A binder for this site on a bacterial PilZ domain-containing protein has a mixed surface to match. Nonpolar and aromatic side chains lie beside charges of both signs, and strands and loops offer backbone groups for hydrogen bonding. The problem is to cover the greasy parts without leaving a charge or polar group short of a partner.

The target sequence is: MADSVDSMEKRRHQRRKVKITALLKMGIYLSGRGYAKDISLSGMCLVAPNLFKFIKQSQINDYLGAHIRIMFPSHALTVTGTLVRIDSAKGEGALAITNTSNDDAWQNICSG

The starting antibody Fv is: VH: EVKLQESGGGLVQPGGSLKLSCATSGFDFDDYVMYWVRQTPEKRLEWVAYITPDGDKKYYPDTVKGRFTISRDNAKNTLYLQMSRLKSEDTAMYYCARRRGLLGLDYWGQGTTVTVSS VL: DIVLTQSPSSLSASLGDTITITCHASQNVYNYLSWYQQKPGNIPKLLIYKATKLQTGVPSRFSGSGSGTGFTLTISSLQPEDIATYYCQQLYDEPITFGGGTKLEIK

A model of the two together, with the target as the first chain:
């Protein structure tokens, strides 16, 4: 029973390496095209240099906790969550997922 | 100390033009999205324009689009609003404001009054 | 356009009271909601950003709550300097819009 619960929790956070085109929106200014480089049921890492490199190092903390919307056109899927890390030098951001437009589709994409 | 100071307001007839300036100091001006916001005589706050830090992208509501132009001179730490074809409903106190990330407008100028009256 | 409807439009309260002001958004703005204070004769001042976070220098008797479409500004232990009009603002989508304001008076 404890191993089963631990296995389910590990699978929820297990990252699958991908390269899926993403359209990102973070309020009125920060929208653009990028891709998800890894995904899990609970999160993803996004590569979008034109968006994340725009954020000055001194201002990164101003953006953490922001609600972010991700659209995956290839899957007709929208995922939303909270921005938890920004690496402006690499043009990357990490997202904790709070909602999807189709949970079954998201689970299938994460399983591969 | 962050300071923003607007100038260039005044009385103008309908159809006229006016150029507002906002002189800034105490911060790295070219790091910030800058706004014009106006407050009507009825005390409503209305967004008028904003411009990206490098000046590359400019945004307007439909109420002023085509009539107003926001611009910035980062070498002079100055924000501008060129207003054309002014209407009586453009009568307001015009503020410049600094946006910091997703914090909203954290510093505002003292405002300059524009009155459009025949 | 995202319409922000503030309630009440005005209120009168006693020193030491706790009051609440609401802001309803016609569409989901998530946590992209800010609150401003404008004292009589003064310029607007940022109080709350990201729906719940206090701007530096704002007294802790101010607090914000809510997400999505329903937001509340709470002022506890009301002080004389809290006489002002309070505005909410959304920064989620264009056009950027403000609420109509709530005028607070102290009896």
């Amino acid at each position: 029973m404890a191993d089963s619960v631990d296995s389910m929790e590990k699978r929820r956070h297990q990252r699958r390496k991908v390269k899926i085109t993403a359209l990102l929106k973070m309020g009125i200014y920060l929208s653009g095209r990028g891709y998800a480089k890894d995904i899990s049921l609970s999160g993803m890492c996004l590569v979008a240099p034109n968006l994340f490199k725009f954020i000055k190092q001194s201002q990164i903390n101003d953006y953490l906790g922001a609600h972010i919307r991700i659209m995956f056109p290839s899957h007709a899927l929208t995922v939303t969550g909270t921005l938890v890390r920004i690496d402006s030098a690499k043009g990357e951001g990490a997202l904790a997922i709070t909602n999807t437009s189709n949970d079954d589709a998201w689970q299938n994409i994460c399983s591969g | 100390e962050v300071k923003l100071q607007e100038s260039g307001g005044g009385l103008v007839q309908p159809g006229g033009s006016l150029k507002l300036s906002c002189a800034t100091s105490g911060f790295d001006f070219d790091d910030y999205v800058m706004y014009w916001v106006r407050q009507t005589p009825e005390k409503r706050l209305e967004w008028v324009a904003y411009i990206t830090p490098d000046g590359d992208k400019k945004y307007y509501p439909d109420t002023v689009k085509g009539r107003f132009t926001i611009s910035r001179d980062n070498a002079k730490n100055t924000l501008y609003l060129q207003m054309s074809r002014l209407k009586s409903e453009d009568t307001a106190m015009y503020y410049c404001a600094r946006r910091r990330g997703l914090l909203g407008l954290d510093y505002w100028g003292q405002g300059t009054t524009v009155t459009v009256s025949s | 356009d995202i319409v922000l409807t503030q309630s009440p439009s005005s209120l009168s309260a006693s020193l030491g009271d706790t009051i609440t002001i609401t802001c309803h958004a016609s569409q989901n703005v998530y946590n992209y909601l800010s609150w401003y204070q404008q004292k009589p004769g003064n310029i607007p001042k940022l109080l709350i950003y990201k729906a719940t976070k206090l701007q530096t220098g704002v007294p802790s008797r101010f607090s914000g709550s809510g997400s999505g479409t329903g937001f509340t500004l709470t002022i506890s232990s009301l002080q004389p300097e809290d006489i002002a009009t309070y505005y909410c603002q959304q920064l989620y989508d264009e056009p950027i819009t403000f609420g109509g304001g709530t005028k607070l008076e102290i009896k």

Every structure and outcome here reflects how a computational model sees the interface, and none is a laboratory measurement. Antibody residues are marked HC (heavy chain) or LC (light chain) and numbered sequentially along each chain; unmarked residues belong to the target. Each design is compared with its parent, the best sequence so far.

The first design combines HC L103I, LC Y32H and LC L91S. In the parent, HC Leu103 rests against Asp62, and LC Leu91 forms a backbone hydrogen bond with Ile28. LC Tyr32 covers Met26, Gly27 and His67 and bonds to the backbones of the latter two. The combination is disfavored by the calculation. HC Ile103 and LC Ser91 keep the old contacts, but LC His32 retains only the His67 bond and now touches Ala66, while LC Tyr92 lets go of Lys25. The smaller ring may cover the strands less well, though no single substitution can be blamed.

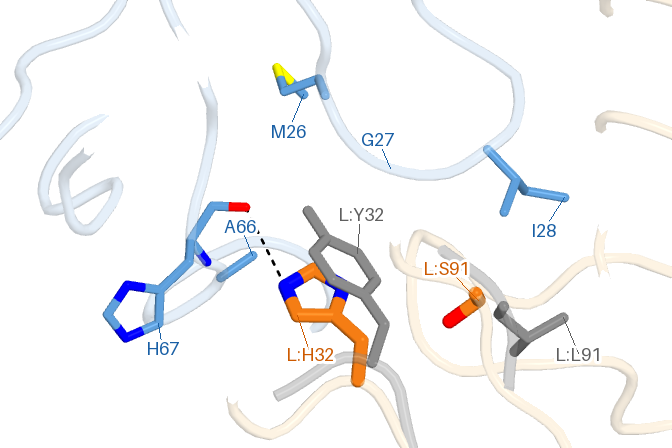
LC Y32H and LC L91S near Met26, Gly27, Ile28 and His67, with old side chains gray, new ones orange and target residues blue. These views use one predicted model apiece and draw its polar contacts as dashes; the text goes by what most predictions agree on, which may be fewer bonds.

HC L102F enlarges a CDR-H3 leucine that lies against Met26 and Tyr63. The prediction is essentially unchanged, so the parent stays. The ring keeps Tyr63 and trades Met26 for Tyr29 and Ala66, apparently exchanging one nonpolar fit for an equivalent one.

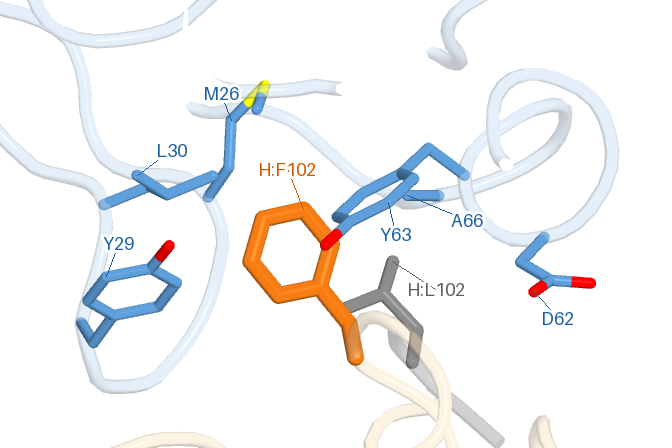
HC L102F among Met26, Tyr29, Tyr63 and Ala66.

HC Y32N replaces a CDR-H1 tyrosine that only grazes Gln59. The calculation is indifferent, and the substitution is dropped. Asparagine brushes Gln59 just as lightly, which suggests that the ring contributes little.

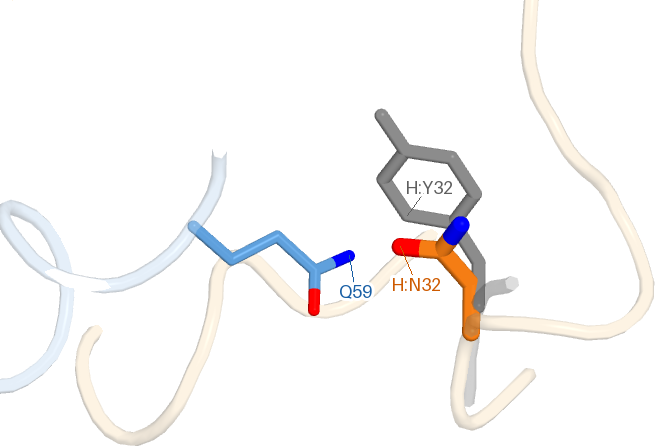
HC Y32N beside Gln59.

Next door, HC Asp31 lies against Lys56 and forms a salt bridge with it. HC D31F gives a large predicted loss. The model finds no reliable placement for this antibody, so new contacts cannot be read. Removing the lysine's acidic partner is the likely cost.

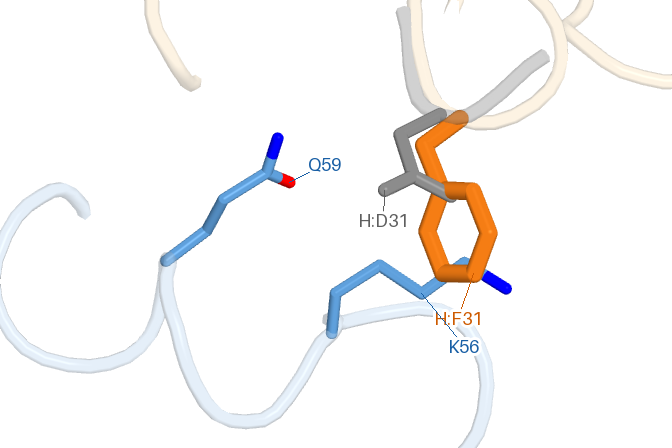
HC D31F, overlaid on the parent's pose, with Lys56 and Gln59.

LC Y92M alters a CDR-L3 residue that leans on Lys25 and bonds to it through its own backbone. The result is neutral and is not carried forward. Methionine gives up Lys25 but makes a backbone hydrogen bond with Ile28, which may compensate.

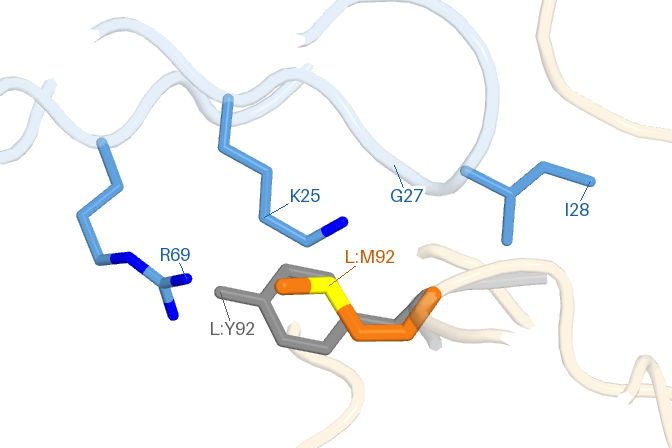
LC Y92M near Lys25, Gly27 and Ile28.

Another design joins HC L103I, LC Y30F and LC L91I, at residues that respectively touch Asp62, touch His67 and bond to the Ile28 backbone. It brings a predicted loss. The first two contacts survive, but LC Ile91 loses its backbone bond, and LC Asn31 no longer bonds to Gly65. Weaker backbone pairing could explain the result, although the three substitutions cannot be separated.

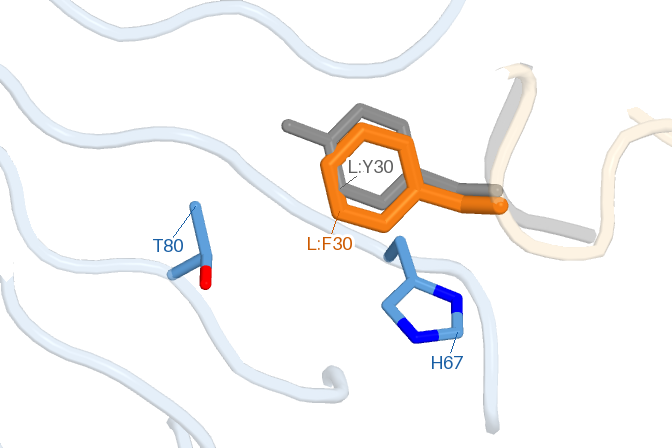
LC Y30F with His67 and Thr80.

HC L102E puts an acid in place of the leucine that meets Met26 and Tyr63. The calculation strongly disfavors it and yields no trustworthy pose. A carboxylate would probably pay heavily for shedding water among these nonpolar groups, and nearby Asp62 may repel it.

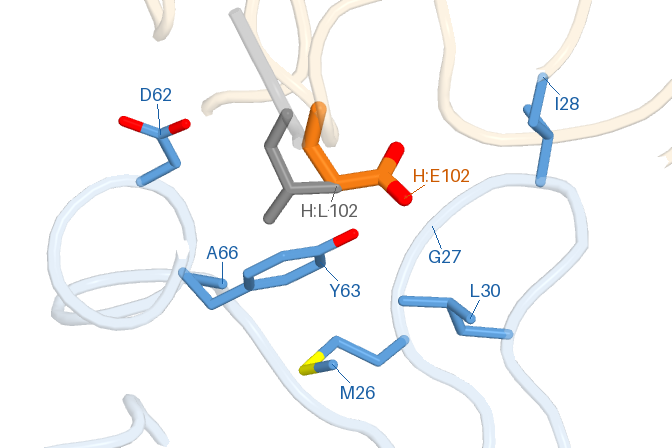
HC L102E with Met26, Leu30, Asp62 and Tyr63.

In CDR-H2, HC Tyr50 sits against Ile28 and Tyr29. HC Y50M comes out level with the parent, which is retained. Methionine reaches both residues, and HC Tyr59 also meets Tyr29, so nonpolar coverage seems to matter more here than aromaticity.

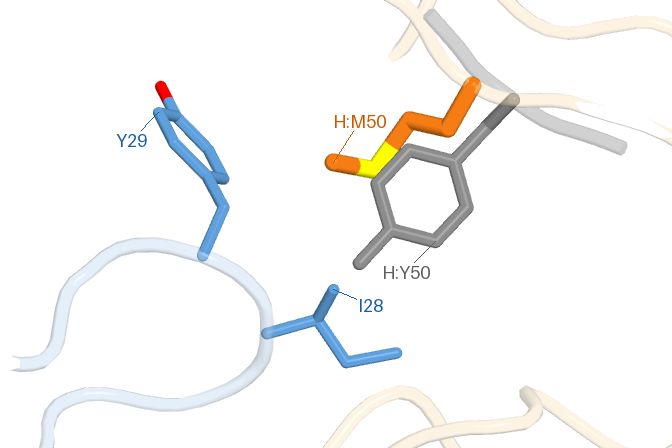
HC Y50M against Ile28 and Tyr29.

LC D93F replaces the aspartate that forms a salt bridge with Lys25. The predicted loss is large, and the complex cannot be modelled with confidence. As at Lys56, a phenyl ring presumably cannot stand in for the countercharge.

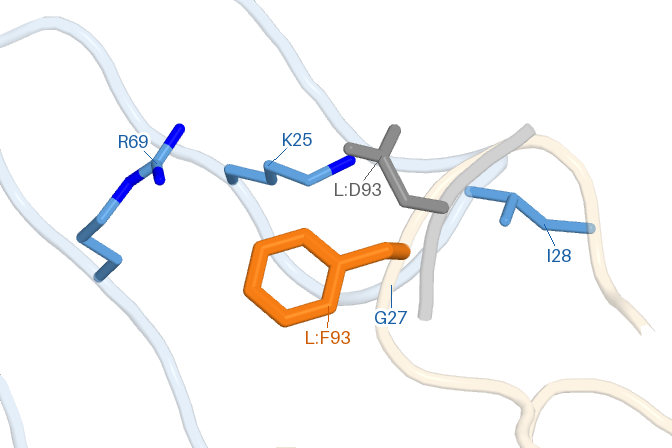
LC D93F, overlaid on the parent's pose, near Lys25 and Arg69.

HC P53D, HC L103N and LC L91M then arrive together. HC Pro53 has no lasting target contact, HC Leu103 touches Asp62, and LC Leu91 holds its backbone bond with Ile28. This design is favored by the calculation and becomes the parent. LC Met91 preserves the bond, while neither new HC residue makes a steady contact. Elsewhere, LC Asn31 settles against His67 and LC Tyr92 against Gly27. The light chain may be better seated, but the credit belongs to the three as a group.

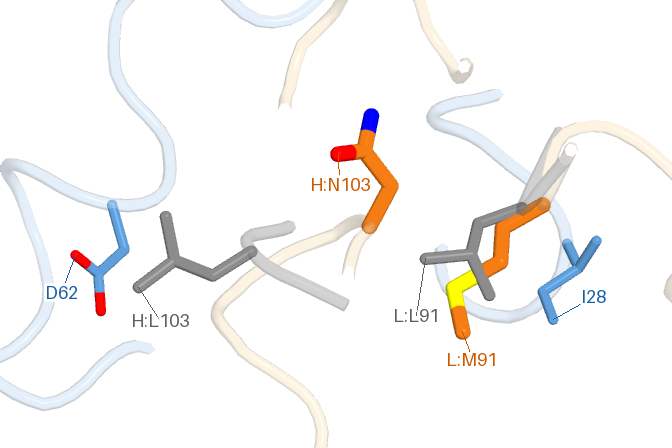
LC L91M and HC L103N with Ile28 and Asp62.

The following design carries HC Y50Q, HC K57E and HC G101R. HC Tyr50 covers Ile28 and Tyr29, HC Lys57 has no steady partner, and HC Gly101 just skims Asp62 and Tyr63. A large predicted loss follows, with no dependable pose. Lost nonpolar coverage, a reversed charge or added bulk could each contribute.

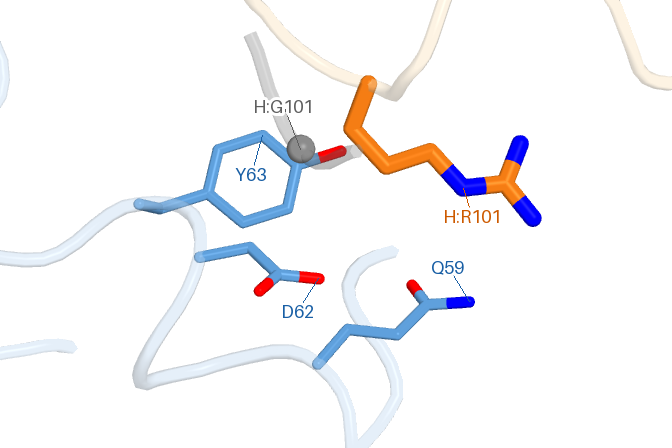
HC G101R near Gln59, Asp62 and Tyr63.

HC L102V shortens the leucine, which in this parent touches Met26, Leu30 and Tyr63. It gives a predicted gain and is kept. Valine meets Tyr29, Tyr63 and Ala66 and forms a backbone hydrogen bond with Asp62, although LC Lys50 loses its own bond there. LC Tyr32 and LC Met91 also reach Tyr29. A compact nonpolar side chain may let the surrounding loops settle closer.

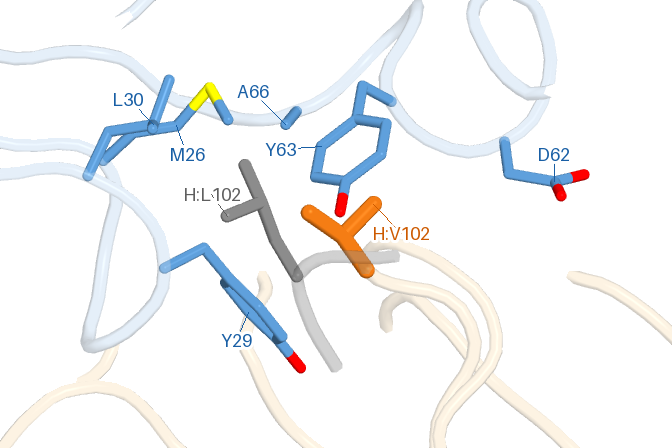
HC L102V among Met26, Tyr29, Asp62, Tyr63 and Ala66.

HC V33D changes a valine that touched Tyr29 at the start but now has no steady target contact. The calculation favors it, making this the new parent. The aspartate makes no lasting contact either. Instead, HC Tyr50 and HC Tyr59 take over Tyr29 from HC Arg99 and HC Val102. HC Arg99 now bonds to the Ile28 backbone, and HC Val102 loses its Asp62 bond. The effect looks indirect, and the contacts do not establish its cause.

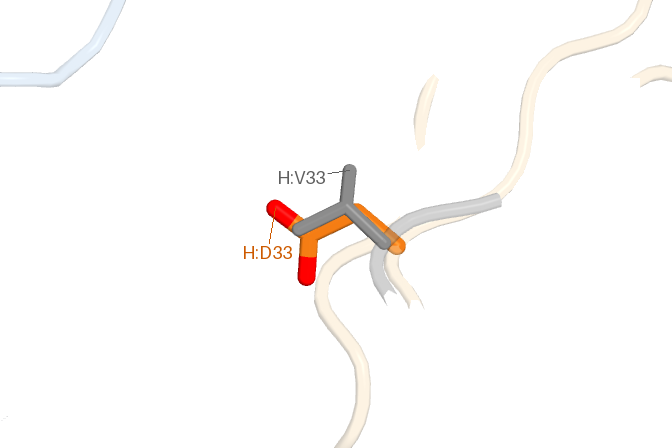
HC V33D, with no target residue near enough to be drawn.

HC G101R is now made alone, at the glycine that skims Asp62 and Tyr63. It is strongly disfavored by the calculation. Arginine lies against Gln59, Asp62 and Tyr63, but HC Arg99 loses its Ile28 bond. The Lys56 salt bridge also passes from HC Asp53, which holds it in this parent, to HC Asp31. The loop probably needs glycine's small size or flexibility, and this substitution may account for much of the loss when it came with HC Y50Q and HC K57E.

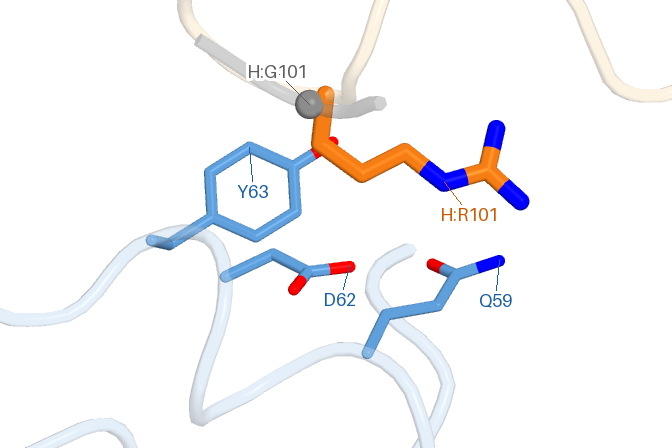
HC G101R with Gln59, Asp62 and Tyr63.

HC V102K replaces the valine, whose remaining partner is Tyr63. The outcome is a large predicted loss. Lysine hydrogen bonds to the backbones of Met26, Ile28 and Asp62 and touches Leu30, Tyr63 and Ala66, while HC Arg99 again loses Ile28. The added bonds probably cannot repay burying a charge. Taken with glutamate, this suggests that the position rejects either sign.

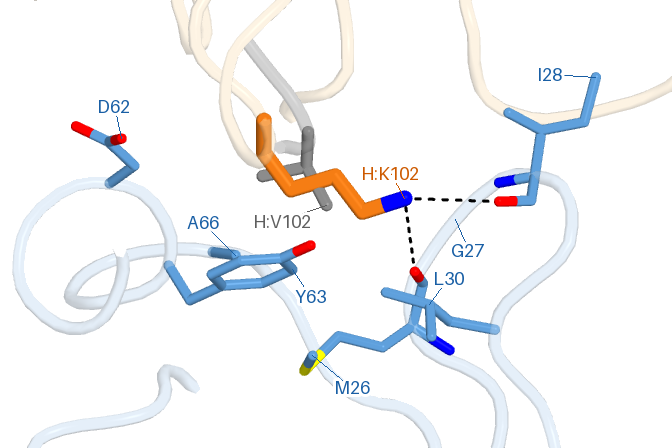
HC V102K among Met26, Ile28, Leu30, Asp62 and Tyr63.

LC Y92V shrinks a tyrosine that now lies on Lys25 and Gly27 and uses its backbone to bond with Lys25 and Ile28. The calculation disfavors this by a wide margin. Valine keeps only the Ile28 bond, and LC Tyr30 and LC Asn31 lose packing against Thr80 and His67, respectively. Methionine also gave up Lys25, yet was tolerated in an earlier parent. Valine's short, branched shape may therefore be the trouble, or this parent may depend more on the tyrosine.

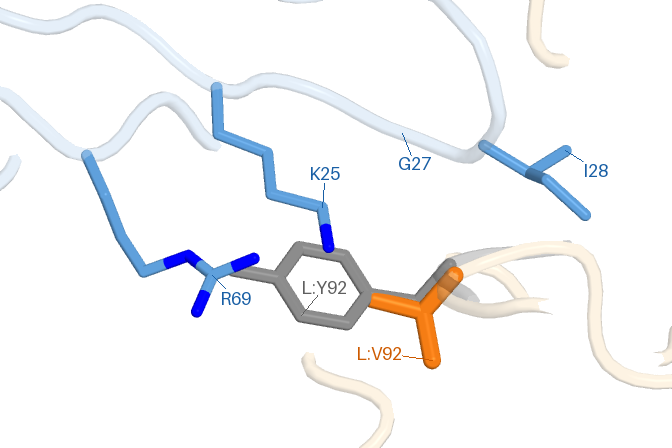
LC Y92V near Lys25, Gly27, Ile28 and Arg69.

The best design overall carries HC V33D, HC P53D, HC L102V, HC L103N and LC L91M. It is a large predicted gain over the start, with a confidently modelled interface.

Its sequence is: VH: EVKLQESGGGLVQPGGSLKLSCATSGFDFDDYDMYWVRQTPEKRLEWVAYITDDGDKKYYPDTVKGRFTISRDNAKNTLYLQMSRLKSEDTAMYYCARRRGVNGLDYWGQGTTVTVSS VL: DIVLTQSPSSLSASLGDTITITCHASQNVYNYLSWYQQKPGNIPKLLIYKATKLQTGVPSRFSGSGSGTGFTLTISSLQPEDIATYYCQQMYDEPITFGGGTKLEIK

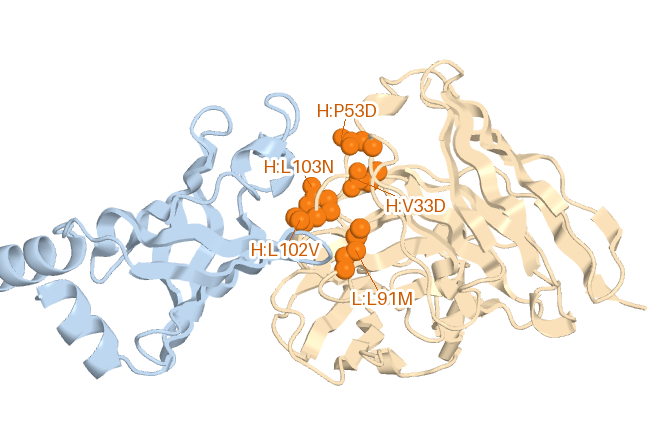
The final complex, with the target pale blue, the antibody pale orange and substituted side chains as orange spheres.

The predictions favor a binder that answers this target's charges. Lys25 pairs with LC Asp93, Lys56 meets HC Asp31 and HC Asp53, and Asp62 pairs with HC Arg100, with HC Asn103 alongside. Tyr63 is best matched by a compact nonpolar residue, valine at HC 102, with glycine kept at HC 101. Tyr29 is covered by HC Tyr50 and HC Tyr59, and methionine was an acceptable alternative at HC 50. Aspartate is favored at HC 33, apparently indirectly.

The favored design also satisfies the target's backbone. LC Asn31, LC Tyr32 and LC Lys50 bond along Met26 and the stretch from Asp62 to His67, while LC Met91, LC Tyr92 and HC Arg99 hold Ile28. The calculations argue against a charge at HC 102, arginine's bulk at HC 101, valine at LC 92, and phenylalanine in place of the acids at HC 31 and LC 93, even where a substitution adds contacts.